Fitting a nanobody to the surface of FliW

The surface this nanobody covers on FliW, a flagellar assembly factor from an Acidobacteriota bacterium, combines a short helical turn, several strands and the chain's C-terminal tail. The binder reaches it mostly through its three variable loops, the CDRs. All structures and outcomes here are computed, with each mutation judged by how well its predicted complex scores, and nothing is measured.

The target sequence: MTSHYTAPGEPGATNHLRVSTSFGTFDVDEAHVLTFPLGVPGFEDCRRFVLIASSAIAPLQCLQAVGDSRPSFVAIDPRRVLADYSCPLGEADDELLGRPDGVPLVWLALVSLDTAGAATVNLRAPVVINPRTMLGCQVVAAENPYPLRHALARPAVS

The starting nanobody: QVQLQESGGGLVQPGGSLRLSCAASGLTFSIVSMGWFRQAPGKEREFVAMIGWWGGGTDYADSVKGRFTISRDNGKNTVYLQMDSLKPEDTAVYYCAALHLVRGPGGGPKFKNSWGQGTQVTVSS

A model of the two together, with the target as the first chain:
């Protein structure tokens, strides 16, 4: 399905948040709102996000800051780009995420476009979300060997 | 920057078939998915079908499942909609759409829809 086109009579956000994106409007359960206590670098005042997946954009996802005229980020699971991708958490990141303690984390690598319009992905500074706590952060590790702009190849047509 | 050209519309009897085509040109490497929407007179444009280009699958509106099939041509930037068992309620202008990734105002990526001009499908006895 390309989106959750629930066009209610505009009843307000009792248990759901209506989130507008460049490719559709979505009803999101407020329990699925993510909190980024420090925001992300460059967007420190954006602290609440929703993660939107849709058949229309798969395998890409949209990380949307909550609010009017707030930025959005296009993302992809870095393990879909490099199967053996691994990024350890530092102590500060672990604390920001509410000490995951073995909980499977959600990993997102942010997509950028180069000057020619081709997609690249930031494998050096991934976004990490603890789905138990709904906390997230961007991990900026000094020793991460992956590139900032890894080419994101369009899947081959079979 | 993505241009879409539909073809294949026409007049058919109930129970008949048509095949719509949509060829994309321009910055086609930016396309994430393509699909079809339709708009009958006096009604809002509604989703019909879509196919992903970056690993996504297909999706259909409930009203056309089992009757319509979306596909794409390997090696071409063309999507097809095979419409079988057509009913009078399928009468509409059918629009091709491409969802593609473009540079936004701040330089970051965003999604954008491009639309074709539409092709008329009329199902009438």
């Amino acid at each position: 399905m390309t989106s959750h086109y629930t066009a209610p009579g505009e009843p307000g956000a009792t248990n759901h948040l209506r989130v507008s994106t460049s490719f559709g409007t979505f009803d999101v359960d407020e329990a699925h709102v993510l909190t980024f206590p420090l925001g992300v670098p460059g967007f420190e005042d954006c602290r609440r996000f929703v993660l939107i997946a849709s058949s229309a954009i798969a395998p890409l996802q949209c990380l949307q800051a909550v609010g009017d005229s707030r930025p959005s980020f296009v993302a992809i699971d870095p393990r879909r780009v490099l199967a053996d991708y691994s990024c350890p958490l530092g102590e500060a990141d672990d604390e920001l995420l509410g000490r995951p303690d073995g909980v499977p984390l959600v990993w997102l690598a942010l997509v950028s476009l180069d000057t020619a319009g081709a997609a690249t992905v930031n494998l050096r500074a991934p976004v990490v979300i603890n789905p138990r706590t709904m906390l997230g952060c961007q991990v900026v590790a000094a020793e991460n060997p992956y590139p900032l702009r890894h080419a994101l190849a369009r899947p081959a047509v079979s | 920057q993505v241009q879409l050209q539909e073809s294949g519309g026409g007049l058919v009897q109930p129970g008949g078939s048509l095949r719509l085509s949509c060829a994309a040109s321009g910055l086609t490497f930016s396309i994430v998915s393509m699909g079809w929407f339709r708009q009958a007179p006096g009604k809002e444009r509604e989703f019909v079908a879509m196919i992903g280009w970056w690993g996504g699958g297909t999706d259909y509106a409930d009203s056309v499942k089992g009757r319509f099939t979306i596909s794409r041509d390997n090696g071409k930037n063309t999507v097809y909609l095979q419409m079988d068992s057509l009913k009078p309620e399928d009468t509409a202008v059918y629009y091709c759409a491409a969802l593609h990734l473009v540079r936004g105002p701040g330089g970051g990526p965003k999604f954008k829809n491009s639309w074709g001009q539409g092709t008329q499908v009329t199902v009438s006895s």

Residues are numbered sequentially along each chain, without an antibody numbering scheme. At the outset, the binder's Val32 in CDR1 rests on the target's Ile57 and Leu60, while Trp54 in CDR2 lies between the target's Pro59 and its tail. CDR3 runs along the strands. Each candidate is built on the current lead, initially this starting design, and compared with it.

The first candidate carries I31V and L99I, and it ranks about level with the start. Binder residue 31 only grazes the target's Arg154 in either form. In CDR3, Ile99 keeps the contact with the target's Ala56 and adds Ile57, but the binder's Leu101 slips off the target's Leu113. These conservative swaps seem to trade one contact for another, and neither is kept.

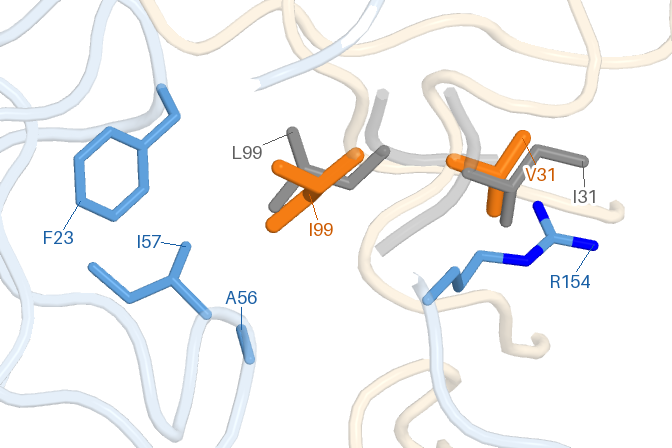
L99I and I31V near the target's Phe23, Ala56, Ile57 and Arg154, with old side chains in gray, new ones in orange and target residues in blue. These views use one predicted model apiece and draw its polar contacts as dashes; the text counts only contacts that most of the models share.

P109F, in CDR3, underperforms in silico. The proline lies against the target's Val74, Val111, Ser112 and Leu113. Phenylalanine gains hydrogen bonding to the target's Ser72 but gives up Val74, which suggests that the large ring sits differently on these strands. Proline stays.

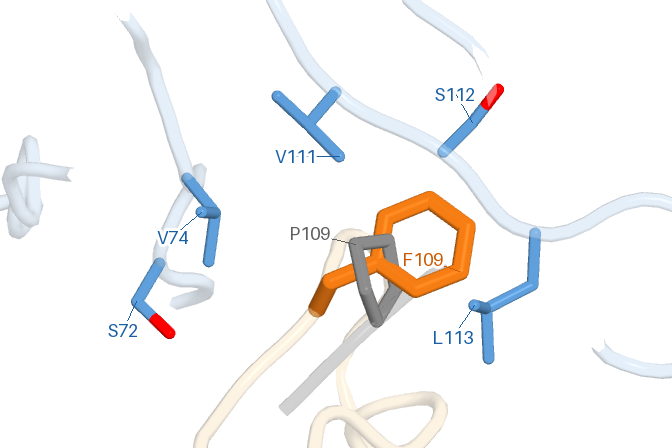
P109F beside the target's Ser72, Val74, Val111, Ser112 and Leu113.

Combining G55E with P109A gives a candidate that ranks better. Where the binder's Gly55 hardly reached the target, glutamate lies against the target's Ala58 and Pro59 and forms a salt bridge with Arg80. Alanine at 109 retains most of proline's packing and makes a backbone hydrogen bond with the target's Val111, plausibly because it has the amide hydrogen that proline lacks. The whole binder also shifts, so the credit cannot be divided. Both mutations enter the current lead.

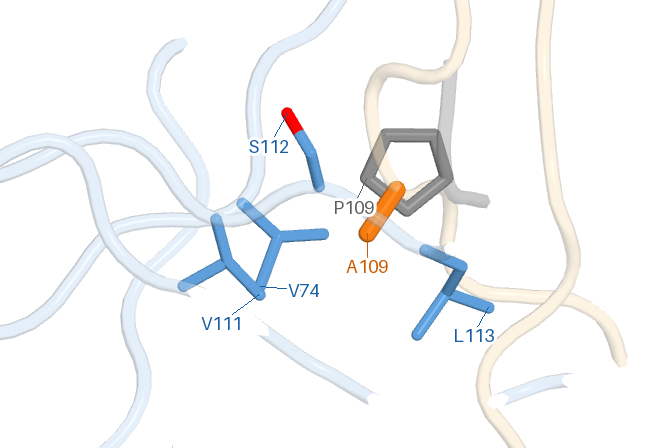
P109A against the target's Val74, Val111, Ser112 and Leu113.

With G108D and F111N, the ranking is far worse. The binder's Phe111 sits among the target's Phe23, Ile57, Leu60, Cys62 and Val74, with a backbone hydrogen bond to Ser22. Asparagine only skims this hydrophobic pocket, Asp108 makes little contact, and the binder moves. Emptying the pocket is a likely cause, though the aspartate may contribute. Both are discarded.

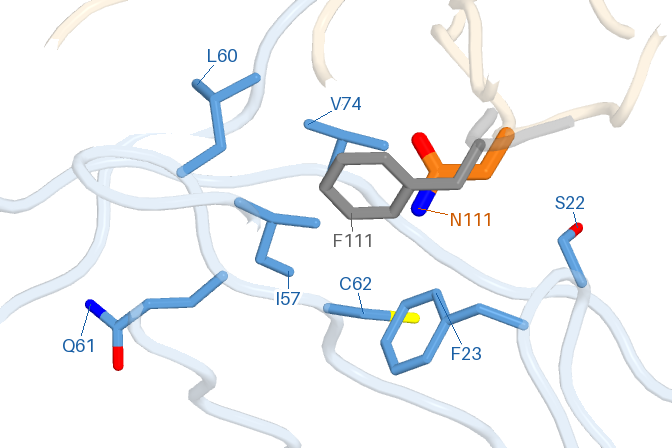
F111N among the target's Ser22, Phe23, Ile57, Leu60, Cys62 and Val74.

K110W leaves the ranking essentially unchanged. The lysine only brushes the target's Ser72 and Val74, whereas tryptophan settles on Pro71. Next door, the binder's Phe111 gains the target's Gln61 and loses Ile57. The added surface brings no clear predicted benefit, so lysine remains.

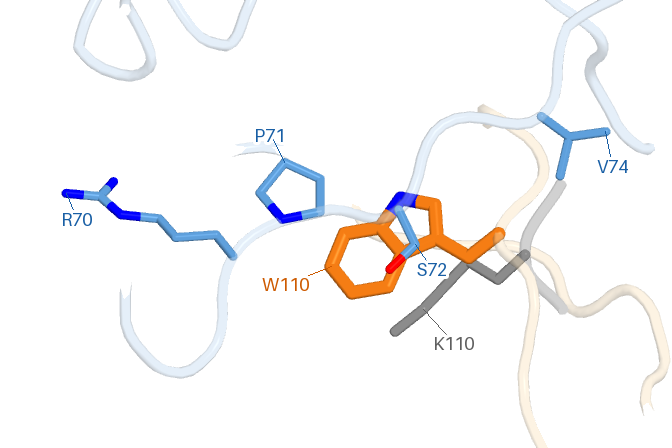
K110W near the target's Arg70, Pro71, Ser72 and Val74.

N113L, toward the end of CDR3, outperforms the current lead in silico. The asparagine makes only glancing contact with the target's Ser22 and Phe23, while leucine packs against the Phe23 ring. A nonpolar side chain probably suits that aromatic neighbor better than an amide does. The binder's Phe29 also gains a backbone hydrogen bond to the target's Arg154. This mutation is carried forward.

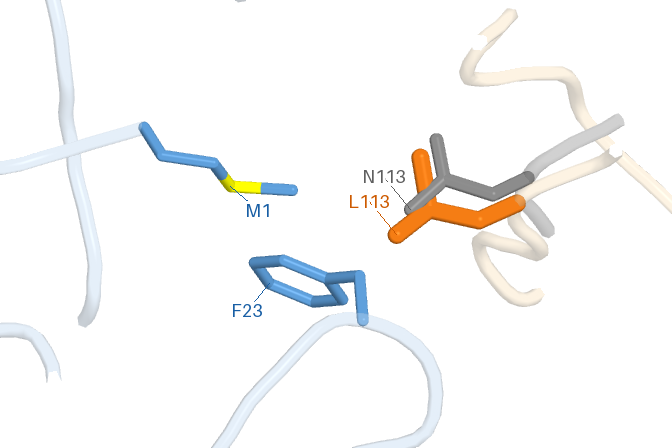
N113L with the target's Met1 and Phe23.

The pair G52N and A109Y ranks worse. In CDR2, Asn52 adds hydrogen bonds to the target backbone at Ser55 and Ala58, but the binder's Asp59 loses its bonds to the target's Ser54 and Ala56. Tyr109 bonds to the target's Ser72 and Leu113 while giving up alanine's backbone pairing with Val74 and Val111. The new bonds may be poor replacements for the old, and the current lead stands.

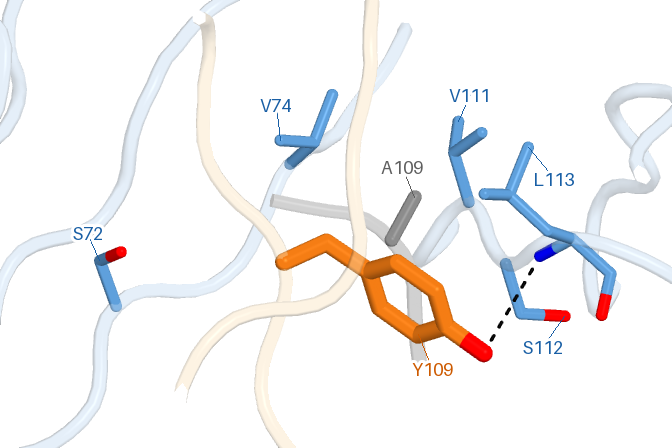
A109Y alongside the target's Ser72, Val74, Val111, Ser112 and Leu113.

V32F together with W53L underperforms in silico. Valine touches both Ile57 and Leu60 of the target, but phenylalanine keeps only Leu60, and the binder's Trp54 loses its own contact there. Residue 53 goes from grazing the target's Val157 to having no consistent partner. The ring at 32 may crowd the site, although either mutation could be responsible. Neither is adopted.

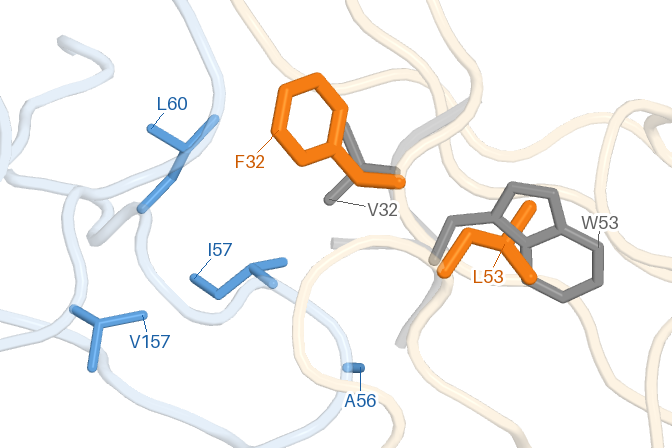
V32F and W53L with the target's Ala56, Ile57, Leu60 and Val157.

A candidate with M50W and K110H ranks below the current lead. Tryptophan rests on the target's Ala56 just as methionine does, and histidine is as peripheral as lysine. The direct contacts explain little, though the binder's Asp59 again loses its bonds to the target's Ser54 and Ala56. The pair is dropped.

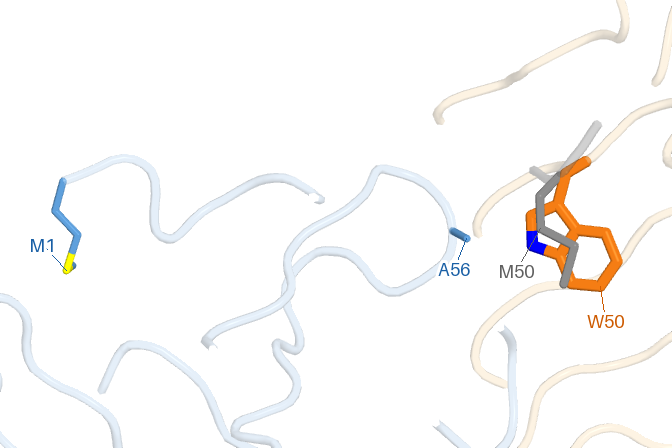
M50W with the target's Met1 and Ala56.

Enlarging two side chains with V32M and L99F produces a worse ranking. Met32 keeps valine's partners, and Phe99 extends from the target's Phe23 to Ala56 and Ile57. Meanwhile the binder's Trp54 comes off the target's Leu60, and the same Asp59 bonds disappear. Extra bulk around the helical turn may displace CDR2, and both mutations are left behind.

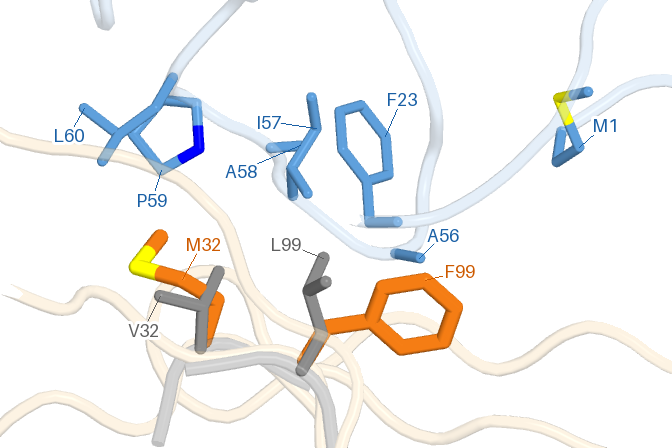
V32M and L99F around the target's Phe23, Ala56, Ile57, Pro59 and Leu60.

V32G paired with G107Y underperforms in silico. Without a side chain, binder residue 32 loses the target's Ile57 and Leu60. Tyr107 keeps glycine's backbone hydrogen bond to the target's Leu113, but its ring finds no partner. The binder's Pro105 gains the target's Phe43, apparently too little to compensate, so the current lead is unchanged.

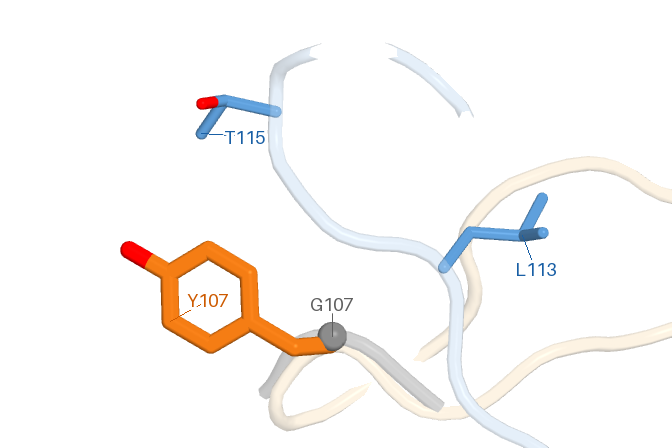
G107Y beside the target's Leu113 and Thr115.

V102I and A109P together rank far worse. Binder residue 102 remains at the fringe of the target's Leu113. The restored proline packs well but loses alanine's backbone hydrogen bonds with the target's Val74 and Val111, and the Asp59 bonds in CDR2 weaken too. This supports a role for backbone pairing at 109, without isolating it. Neither mutation is retained.

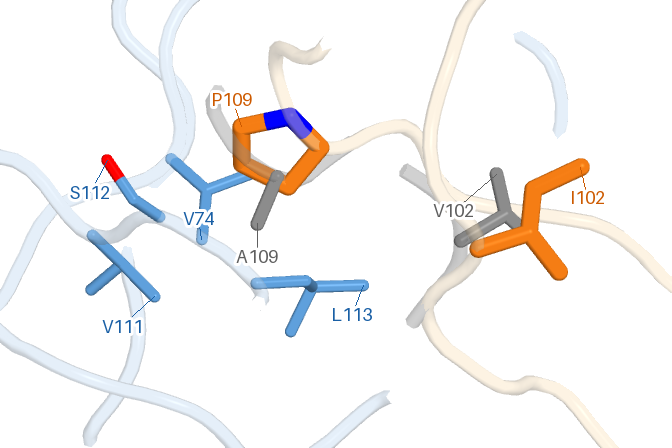
A109P and V102I near the target's Val74, Val111, Ser112 and Leu113.

The candidate bearing G57N and F111P ranks worse. Asn57 bonds to the backbone of the target's Ser55, while the binder's Asp59 loses Ser54 and Ala56. Pro111 holds on to the target's Ser22, Phe23, Cys62 and Val74 but no longer reaches Ile57 or Leu60. Proline is probably too short for the pocket, though the effects are entangled. Both are set aside.

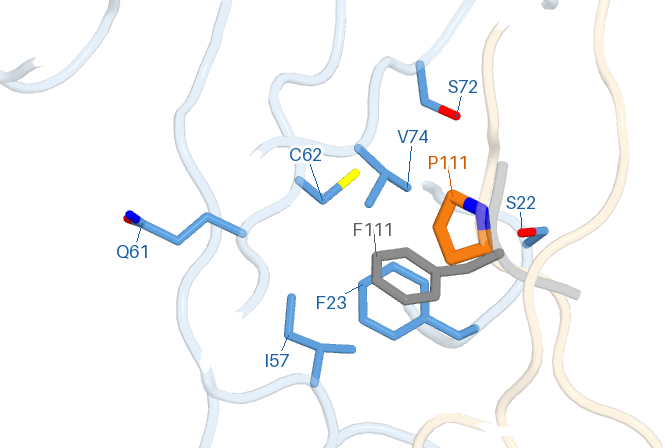
F111P among the target's Ser22, Phe23, Ile57, Cys62 and Val74.

With S30T and G108Y, the candidate outperforms the current lead in silico. Binder residue 30 stays marginal, moving from the target's Arg154 toward Gly117. At 108, where glycine offered almost nothing, tyrosine packs against the target's Phe43, Phe73 and Leu110. Covering this hydrophobic patch is the likelier explanation, although the mutations are not tested separately. Both join the current lead.

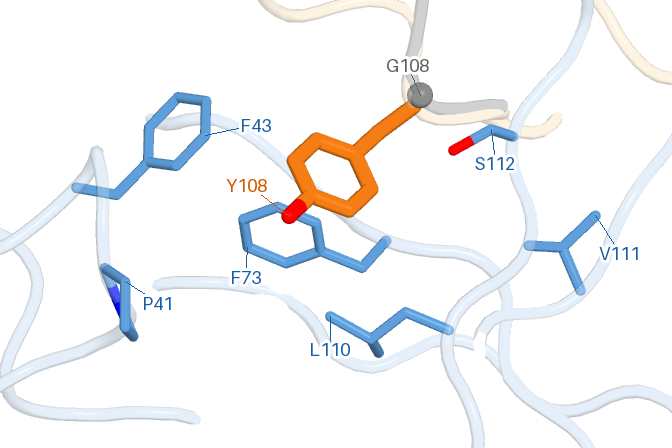
G108Y against the target's Pro41, Phe43, Phe73 and Leu110.

F111D on its own ranks worse. Aspartate keeps the backbone hydrogen bond to the target's Ser22 and adds side-chain bonding there, but all the phenylalanine's packing is lost. Polar contact at the rim seems unable to make up for a charged group in a greasy pocket. Phenylalanine stays.

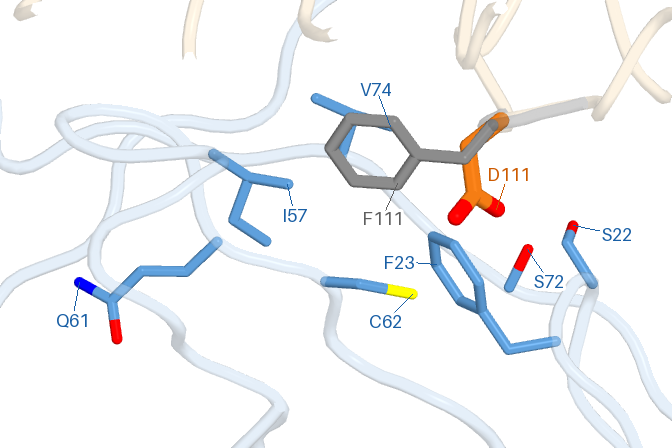
F111D among the target's Ser22, Phe23, Ile57, Cys62 and Val74.

The best design overall carries S30T, G55E, G108Y, P109A and N113L. It ranks far better than the start, and its interface is predicted with confidence.

Its sequence: QVQLQESGGGLVQPGGSLRLSCAASGLTFTIVSMGWFRQAPGKEREFVAMIGWWEGGTDYADSVKGRFTISRDNGKNTVYLQMDSLKPEDTAVYYCAALHLVRGPGGYAKFKLSWGQGTQVTVSS

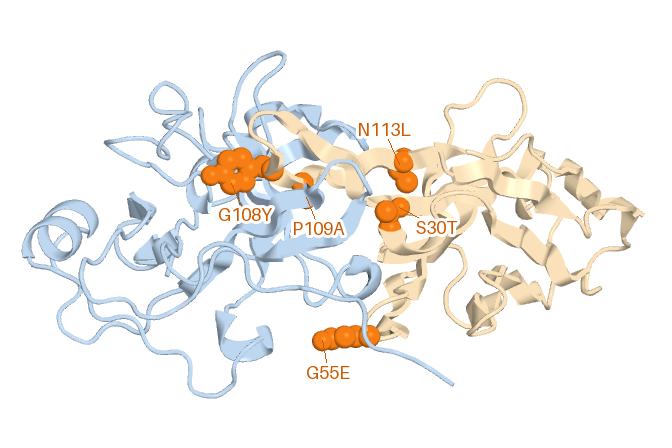
The final complex, with FliW in pale blue, the nanobody in pale orange and side chains that differ from the start as orange spheres.

For this target, the predictions favor a CDR3 that pairs its backbone with the strands and covers the hydrophobic patches around them. That means phenylalanine at binder position 111 for the pocket, leucine at 113 against the target's Phe23, and, with less certainty, tyrosine at 108 and a small residue with a free backbone amide at 109. Around the helical turn, they favor a compact valine at binder position 32 and glutamate at 55 facing the target's Arg80. The binder's Trp54 and Asp59, never varied, supply packing toward the tail and hydrogen bonds to the turn.

The changes to avoid, by the same predictions, are polar or short side chains at binder position 111, proline or aromatic rings at 109, and added bulk that disturbs CDR2. New contacts tend to help when they leave the main existing ones in place.